Q: What are the starting sequences, and how does the binder sit?

A: The target is an (S)-ureidoglycine aminohydrolase cupin domain-containing protein from Pucciniomycotina, possibly just one domain of it: MPGLELAKDAVHQHKLTTLTATAAIDDVFASDDAVKPISGGVFTVTAGDDLLKYTYHYDELKVILEGTIVLEDADSGNKLEATAGDIINIKKGTTVIFSSPDAGRAFYVGQRKLRDF

The binder is a nanobody: QVQLAETGGGLVQPGGARTLSCAASESISDFQTLGWYRQAPGKPRELVAEIKVGGRTNYGDSLKGRFTISRDNAANTVNLQMNNLAPEDTALYYCNAKLFRGGELVDYWGQGTQVTVSS

The predicted pose of the binder on its target:
């Protein structure tokens, strides 16, 4: 079905699910394409020791909205320190360790079905 | 499909030592948590040791000091060194690995290796 949907101030108002003590996530919208769906949502990282390590089985683009998110490629050791306005390309197969010196917030779109993260 | 295979079990005398090894079908660097659990007859499965992101370890109650978990990235194995073994350590020892799928922490288990401490 064609159409438009709006979730007002979703980057701050959408309820997130805690994955670890330092990381939370949830999708806001997803397409319903059977072959090439996309899902987009909000991701937050805070400072602390209980870090999220995640292996991507899909491609994802992420834009940092607030603060700082540190992304480390667990295999290569390459670290990216991303701040507001930075766009990150996470290629399928990458294992990322997420951290922050304080806090960070991002919007992402991944090529996957709703909540198949 | 993650597959885990334990080796190193067997019969051991009280006070003895043993190293268990777990080989993984995928890179052990990909997992949120790697660990060892055990189950003695008539008891629930319990945590023995685990390694979290950043290398921090966690041990079951009363096992710290006698048991040491480590990983060998070159061999792609997770190892459990057990010292000063006693009959109460007799159990089936399981390798465990955890990673996130669908927003949930998913467990993968090996088939287990039996450690028997003679009384």
């Amino acid at each position: 079905m064609p159409g438009l949907e709006l979730a007002k101030d979703a980057v701050h108002q959408h309820k997130l699910t805690t994955l670890t003590a330092t990381a939370a996530i949830d999708d806001v919208f997803a397409s319903d394409d059977a072959v090439k769906p996309i899902s987009g949502g909000v991701f937050t990282v805070t400072a602390g020791d209980d870090l999220l390590k995640y292996t991507y089985h899909y491609d994802e683009l992420k834009v940092i909205l607030e603060g700082t998110i540190v992304l480390e490629d667990a295999d290569s050791g390459n670290k990216l320190e991303a701040t507001a306005g930075d766009i990150i390309n996470i290629k399928k197969g990458t294992t990322v360790i997420f951290s922050s010196p304080d806090a960070g917030r991002a919007f992402y779109v991944g090529q996957r079905k709703l909540r198949d993260f | 499909q993650v597959q885990l295979a334990e080796t190193g079990g067997g019969l051991v005398q009280p006070g003895g030592a043993r190293t268990l090894s777990c080989a993984a079908s995928e890179s052990i660097s990909d997992f949120q948590t790697l660990g060892w659990y055990r189950q003695a007859p008539g008891k629930p499965r319990e945590l023995v040791a685990e390694i979290k992101v950043g290398g921090r370890t966690n041990y079951g109650d009363s096992l710290k000091g006698r048991f040491t978990i480590s990983r060998d990235n070159a061999a792609n194995t997770v190892n459990l060194q057990m010292n000063n073994l006693a009959p109460e350590d007799t159990a089936l020892y399981y390798c465990n690995a955890k990673l996130f799928r669908g927003g949930e922490l998913v467990d993968y288990w090996g088939q287990g290796t039996q450690v028997t401490v003679s009384s």

Numbering is sequential along each chain, not by an antibody scheme. Every structure here is predicted, and every binding outcome is inferred from those structures rather than measured.

In the binder's CDR1, S29 hydrogen-bonds to target K53 and D75, D30 to T95, and Q32 to the backbone of L51 and K53. In CDR2, V53 rests against target L51, K53 and I97. In CDR3, F100 lies on target L19, T20 and L52, R101 bonds to H57, and G102 and G103 pair backbone to backbone with F117. Like charges sit close where binder D30 meets target D75 and framework R71 meets target K53.

Q: Is predicted binding lower or higher after S29->E + R101->L + G103->V in the binder?

A: Much lower, with no reliable pose. Glutamate may repel target D75, leucine cannot keep the side-chain hydrogen bond to H57, and valine may strain the pairing with F117. Their effects cannot be separated.

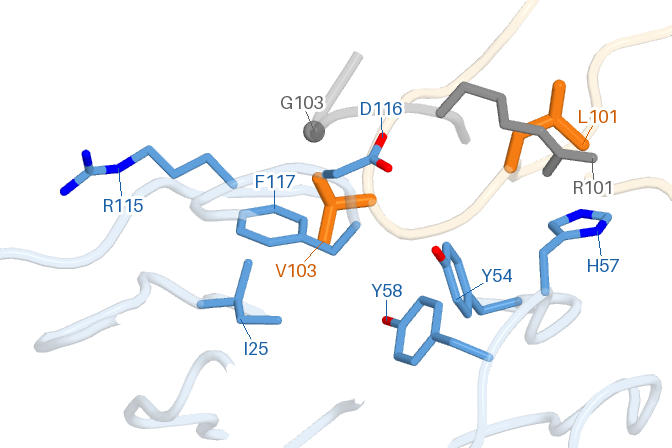
G103->V and R101->L are overlaid on the earlier pose near target H57 and F117, with old side chains gray, new ones orange and target residues blue. Dashes in these pictures mark polar contacts in a single prediction; the discussion ignores those that don't recur across predictions.

Q: Would S29->Y + R101->Y be considered affinity-maturing?

A: No, predicted affinity erodes sharply and the placement becomes uncertain. Bulky rings may fit poorly where serine bonded to target D75 and flexible arginine reached H57.

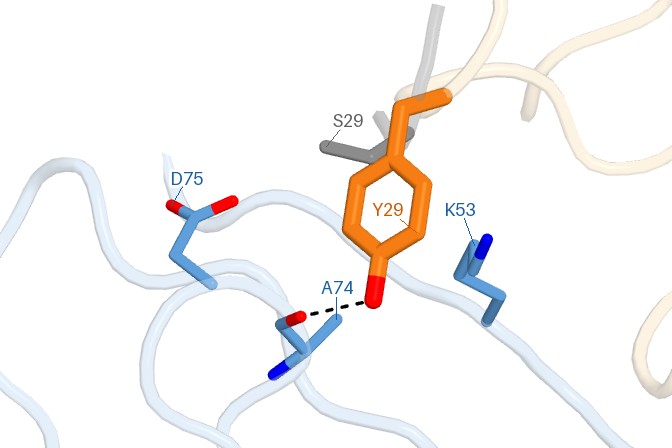
S29->Y is shown by target K53, A74 and D75.

Q: Does S29->Y + D30->E + F31->W weaken the interaction?

A: Yes, greatly, in a prediction that settles on no clear pose. Binder F31 only grazed target K53, and enlarging three neighbours together may crowd CDR1 and disturb its bonds to D75 and T95.

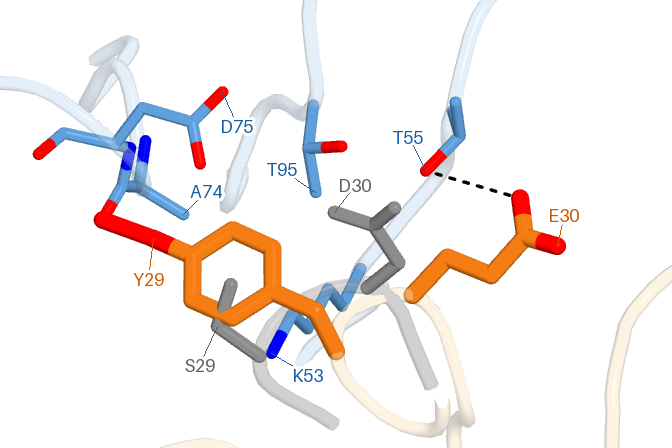
S29->Y and D30->E are shown by target K53, T55, D75 and T95.

Q: How does S29->I change predicted affinity?

A: It probably raises it. The backbone hydrogen bond to target K53 stays, while the bond to D75 gives way to packing on A74. A moderate hydrophobic side chain seems to suit that small nonpolar neighbour. This becomes the parent sequence, on which the following replacements build.

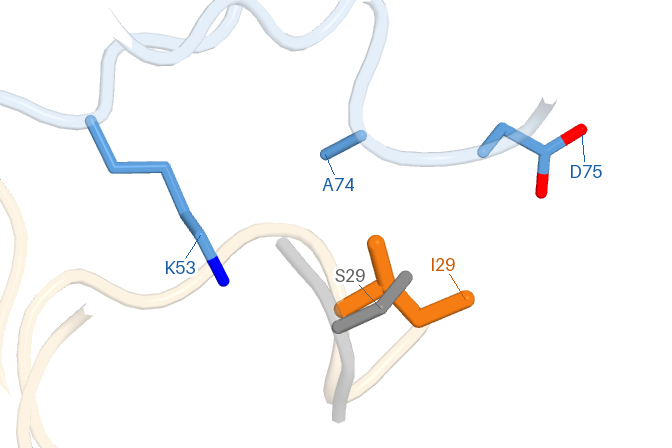
S29->I is shown by target K53, A74 and D75.

Q: Is predicted binding lower or higher after D30->N + F100->L + G103->W?

A: Higher, and all three join the parent sequence. Binder G103 had only brushed target L19 and F117. Tryptophan spreads over T17, L19, I25, D26, R115 and F117, and hydrogen-bonds to the backbone of T17 and I25. N30 bonds to target T55 and T95, as aspartate did, but without the negative charge. L100 loses most of phenylalanine's packing. The broad ring is a plausible source of the gain, though this round cannot assign credit.

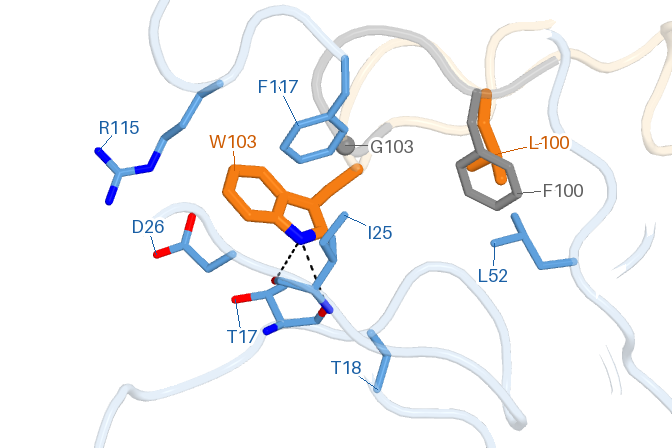
G103->W and F100->L are shown by target T17, I25, D26, L52, R115 and F117.

Q: Would I29->V + R101->N + W103->T mature affinity?

A: No, predicted affinity falls steeply. V29 keeps the backbone bond to target K53 and packs on A74 and T95, while N101 loses only a glancing touch with F117. T103 retains just the packing on T17 and L19, making it the likeliest cause.

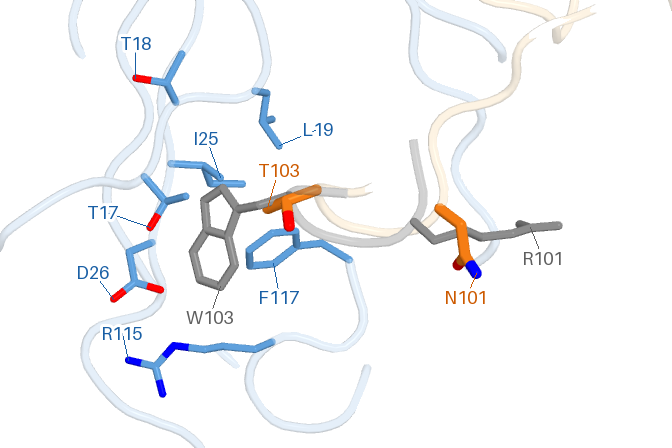
W103->T and R101->N are shown by target T17, L19, I25, R115 and F117.

Q: Does Q32->I + V53->I + G102->L weaken the interaction?

A: Yes, the modelled interaction is far weaker, with no dependable pose. Isoleucine lacks the amide that binder Q32 offers to the backbone of target L51 and K53. Added bulk could also upset binder V53's packing or G102's pairing with target F117.

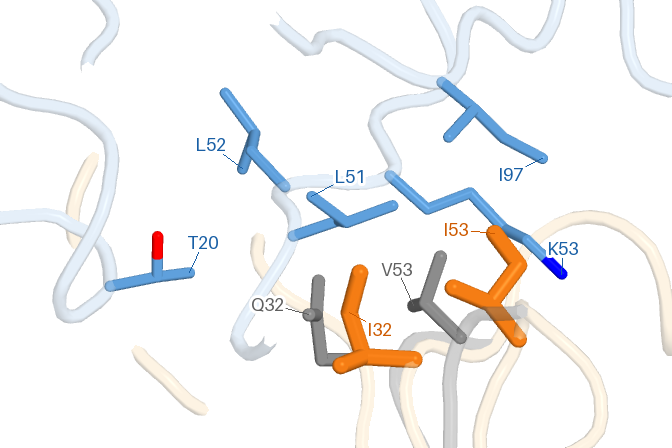
V53->I and Q32->I are overlaid on the earlier pose near target L51, K53 and I97.

Q: How does G55->D + L99->I change predicted affinity?

A: It probably lowers it a great deal, and the pose is uncertain. Neither binder residue had a lasting contact with the target, so the contacts offer no explanation.

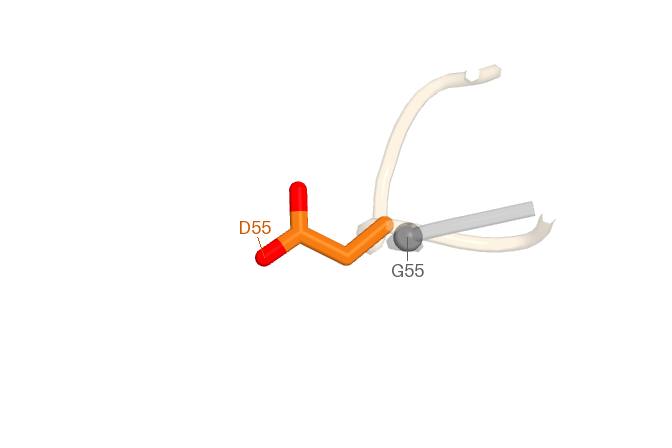
G55->D is shown with no target residue near enough to draw.

Q: Is predicted binding lower or higher after L99->I alone?

A: Much lower. Binder position 99 still makes no stable contact, but W103 loses its hydrogen bonds to the backbone of target T17 and I25. Branching close to the backbone may reshape CDR3 and shift the ring.

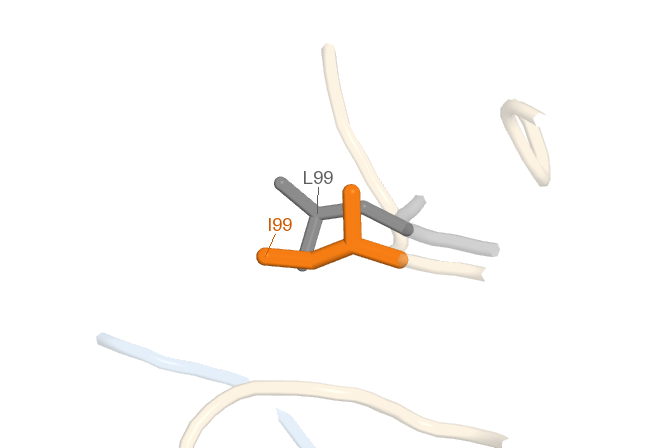
L99->I is shown with no target residue near enough to draw.

Q: Would Q32->V + V53->W + L100->M count as affinity-maturing?

A: No, expected affinity erodes heavily and no convincing pose emerges. Binder L100 touched the target only lightly, so the likelier problems are losing Q32's amide and forcing a large ring against target L51, K53 and I97.

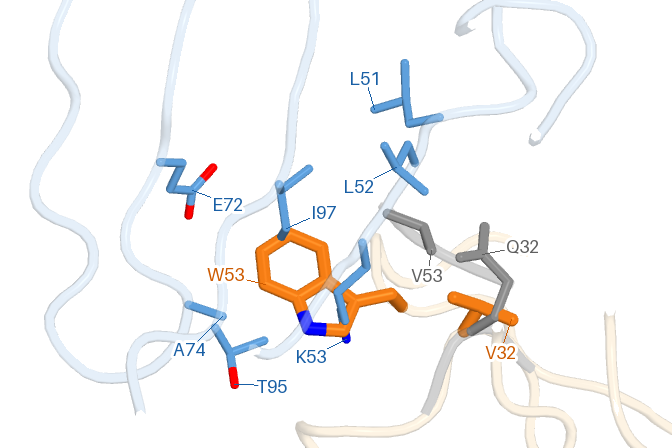
V53->W and Q32->V are overlaid on the earlier pose near target L51, K53 and I97.

Q: Does F31->Y + V53->I weaken the interaction?

A: Yes, the predicted loss is large and the placement unreliable. Binder V53 may already fill its space against target L51, K53 and I97. The hydroxyl added at 31, a position that scarcely reaches the target, could also be responsible.

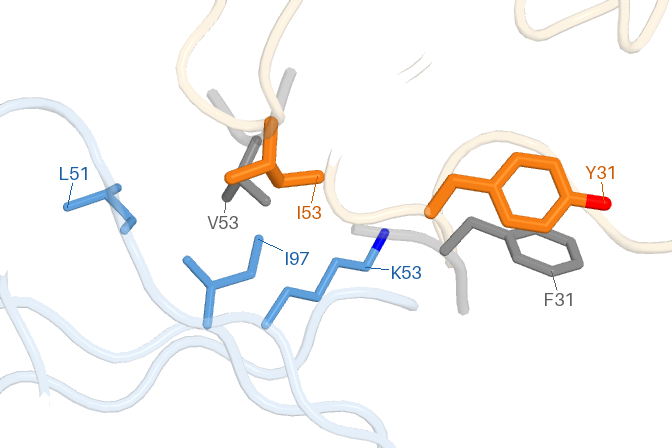
V53->I and F31->Y are shown by target L51, K53 and I97.

Q: How does I28->V + G55->D change predicted affinity?

A: It probably raises it, and both enter the parent sequence. Neither binder position holds a contact before or after, so any effect is presumably indirect, perhaps through loop shape. The result does suggest that G55->D was not the main problem when paired with L99->I.

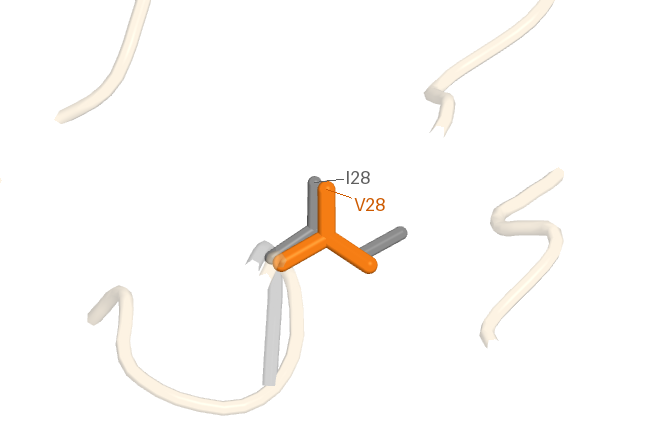
I28->V is shown with no target residue near enough to draw.

Q: Is predicted binding lower or higher after R56->N + W103->S?

A: Far lower, without a trustworthy pose. Binder R56 lay against target D49 and bonded to its backbone, which the shorter asparagine may not reach. Serine cannot cover the surface that tryptophan did.

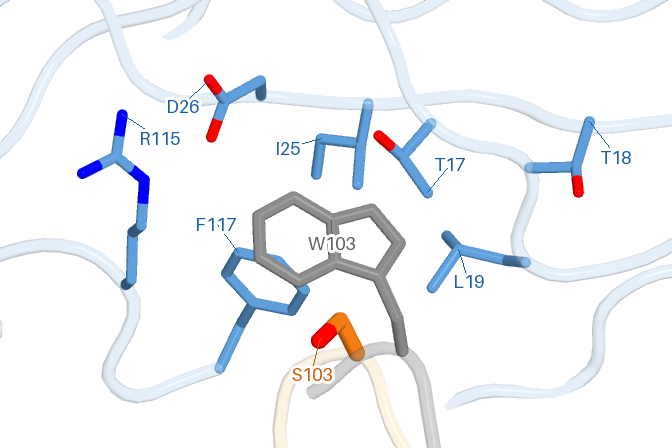
W103->S is overlaid on the earlier pose near target T17, L19, I25, R115 and F117.

Q: Would W103->G on its own mature affinity?

A: No, predicted affinity drops sharply. Glycine merely skims target T18, L19 and F117, and binder N30 loses its bond to target T55. Binder L100 gains packing on L52 and R71's like-charge contact disappears, yet these do not compensate. This isolates the tryptophan's value.

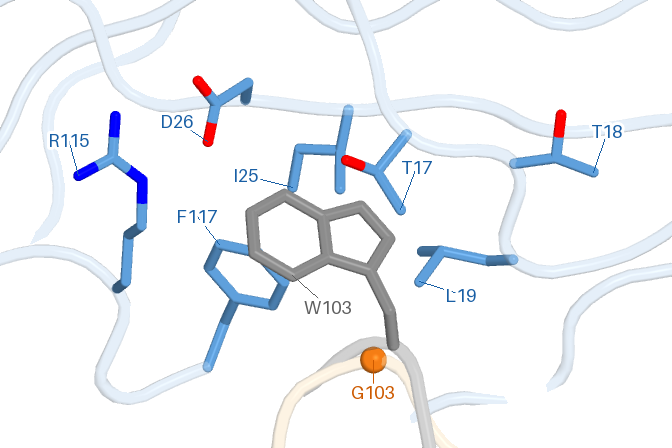
W103->G is shown by target T17, T18, L19, I25 and F117.

Q: Does F31->W + L100->F + W103->E weaken the interaction?

A: Yes, severely in the prediction, which gives no firm pose. Glutamate swaps the ring for a negative charge near target D26 and nonpolar L19 and I25. Larger aromatics at the lightly touching binder positions 31 and 100 bring no rescue.

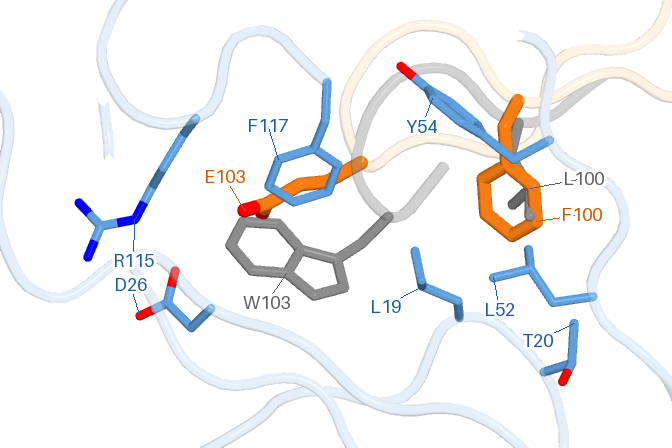
W103->E and L100->F are overlaid on the earlier pose near target L19, D26, L52 and F117.

Q: How does W103->N change predicted affinity?

A: It probably lowers it substantially. Asparagine can donate hydrogen bonds, yet it forms none with the target and only brushes T17, L19 and F117. This site appears to need the ring's reach and area.

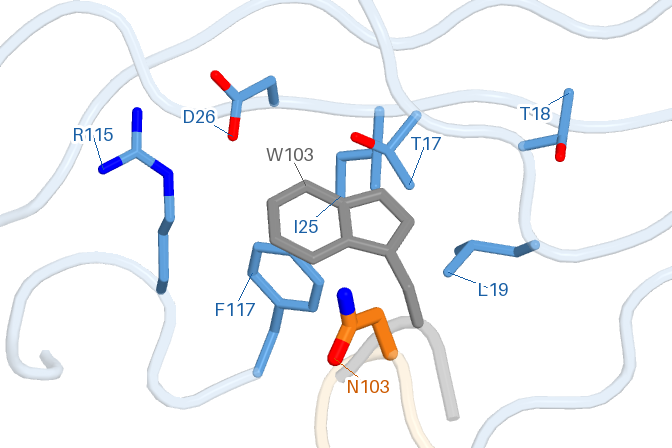
W103->N is shown by target T17, L19, I25, R115 and F117.

Q: Which design is best overall?

A: The one carrying I28->V + S29->I + D30->N + G55->D + F100->L + G103->W, predicted to bind far better than the start, with a confidently modelled interface: QVQLAETGGGLVQPGGARTLSCAASESVINFQTLGWYRQAPGKPRELVAEIKVGDRTNYGDSLKGRFTISRDNAANTVNLQMNNLAPEDTALYYCNAKLLRGWELVDYWGQGTQVTVSS

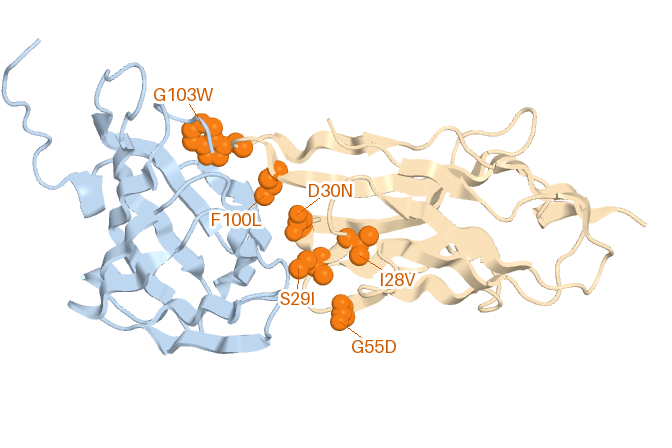
The final complex has the target in pale blue, the binder in pale orange and side chains that differ from the start as orange spheres.

Q: What does this target want from a binder?

A: The predictions favor tryptophan at binder position 103, covering the target patch around L19, I25 and F117 and bonding to the backbone of T17 and I25. They also favor isoleucine at 29, beside target A74 and D75. The best design adds a neutral amide at 30 for target T55 and T95. It retains Q32 for the backbone of target L51 and K53, compact V53 against I97, R56 on D49, and G102 paired with F117, though none of these positions is tested alone.

The predictions argue against smaller residues at 103 and isoleucine at 99, even though 99 lies off the interface. Less certainly, since these replacements come only in combinations, they disfavor aromatic or acidic residues at 29, extra bulk at 31 or 53, and losing the amide at 32.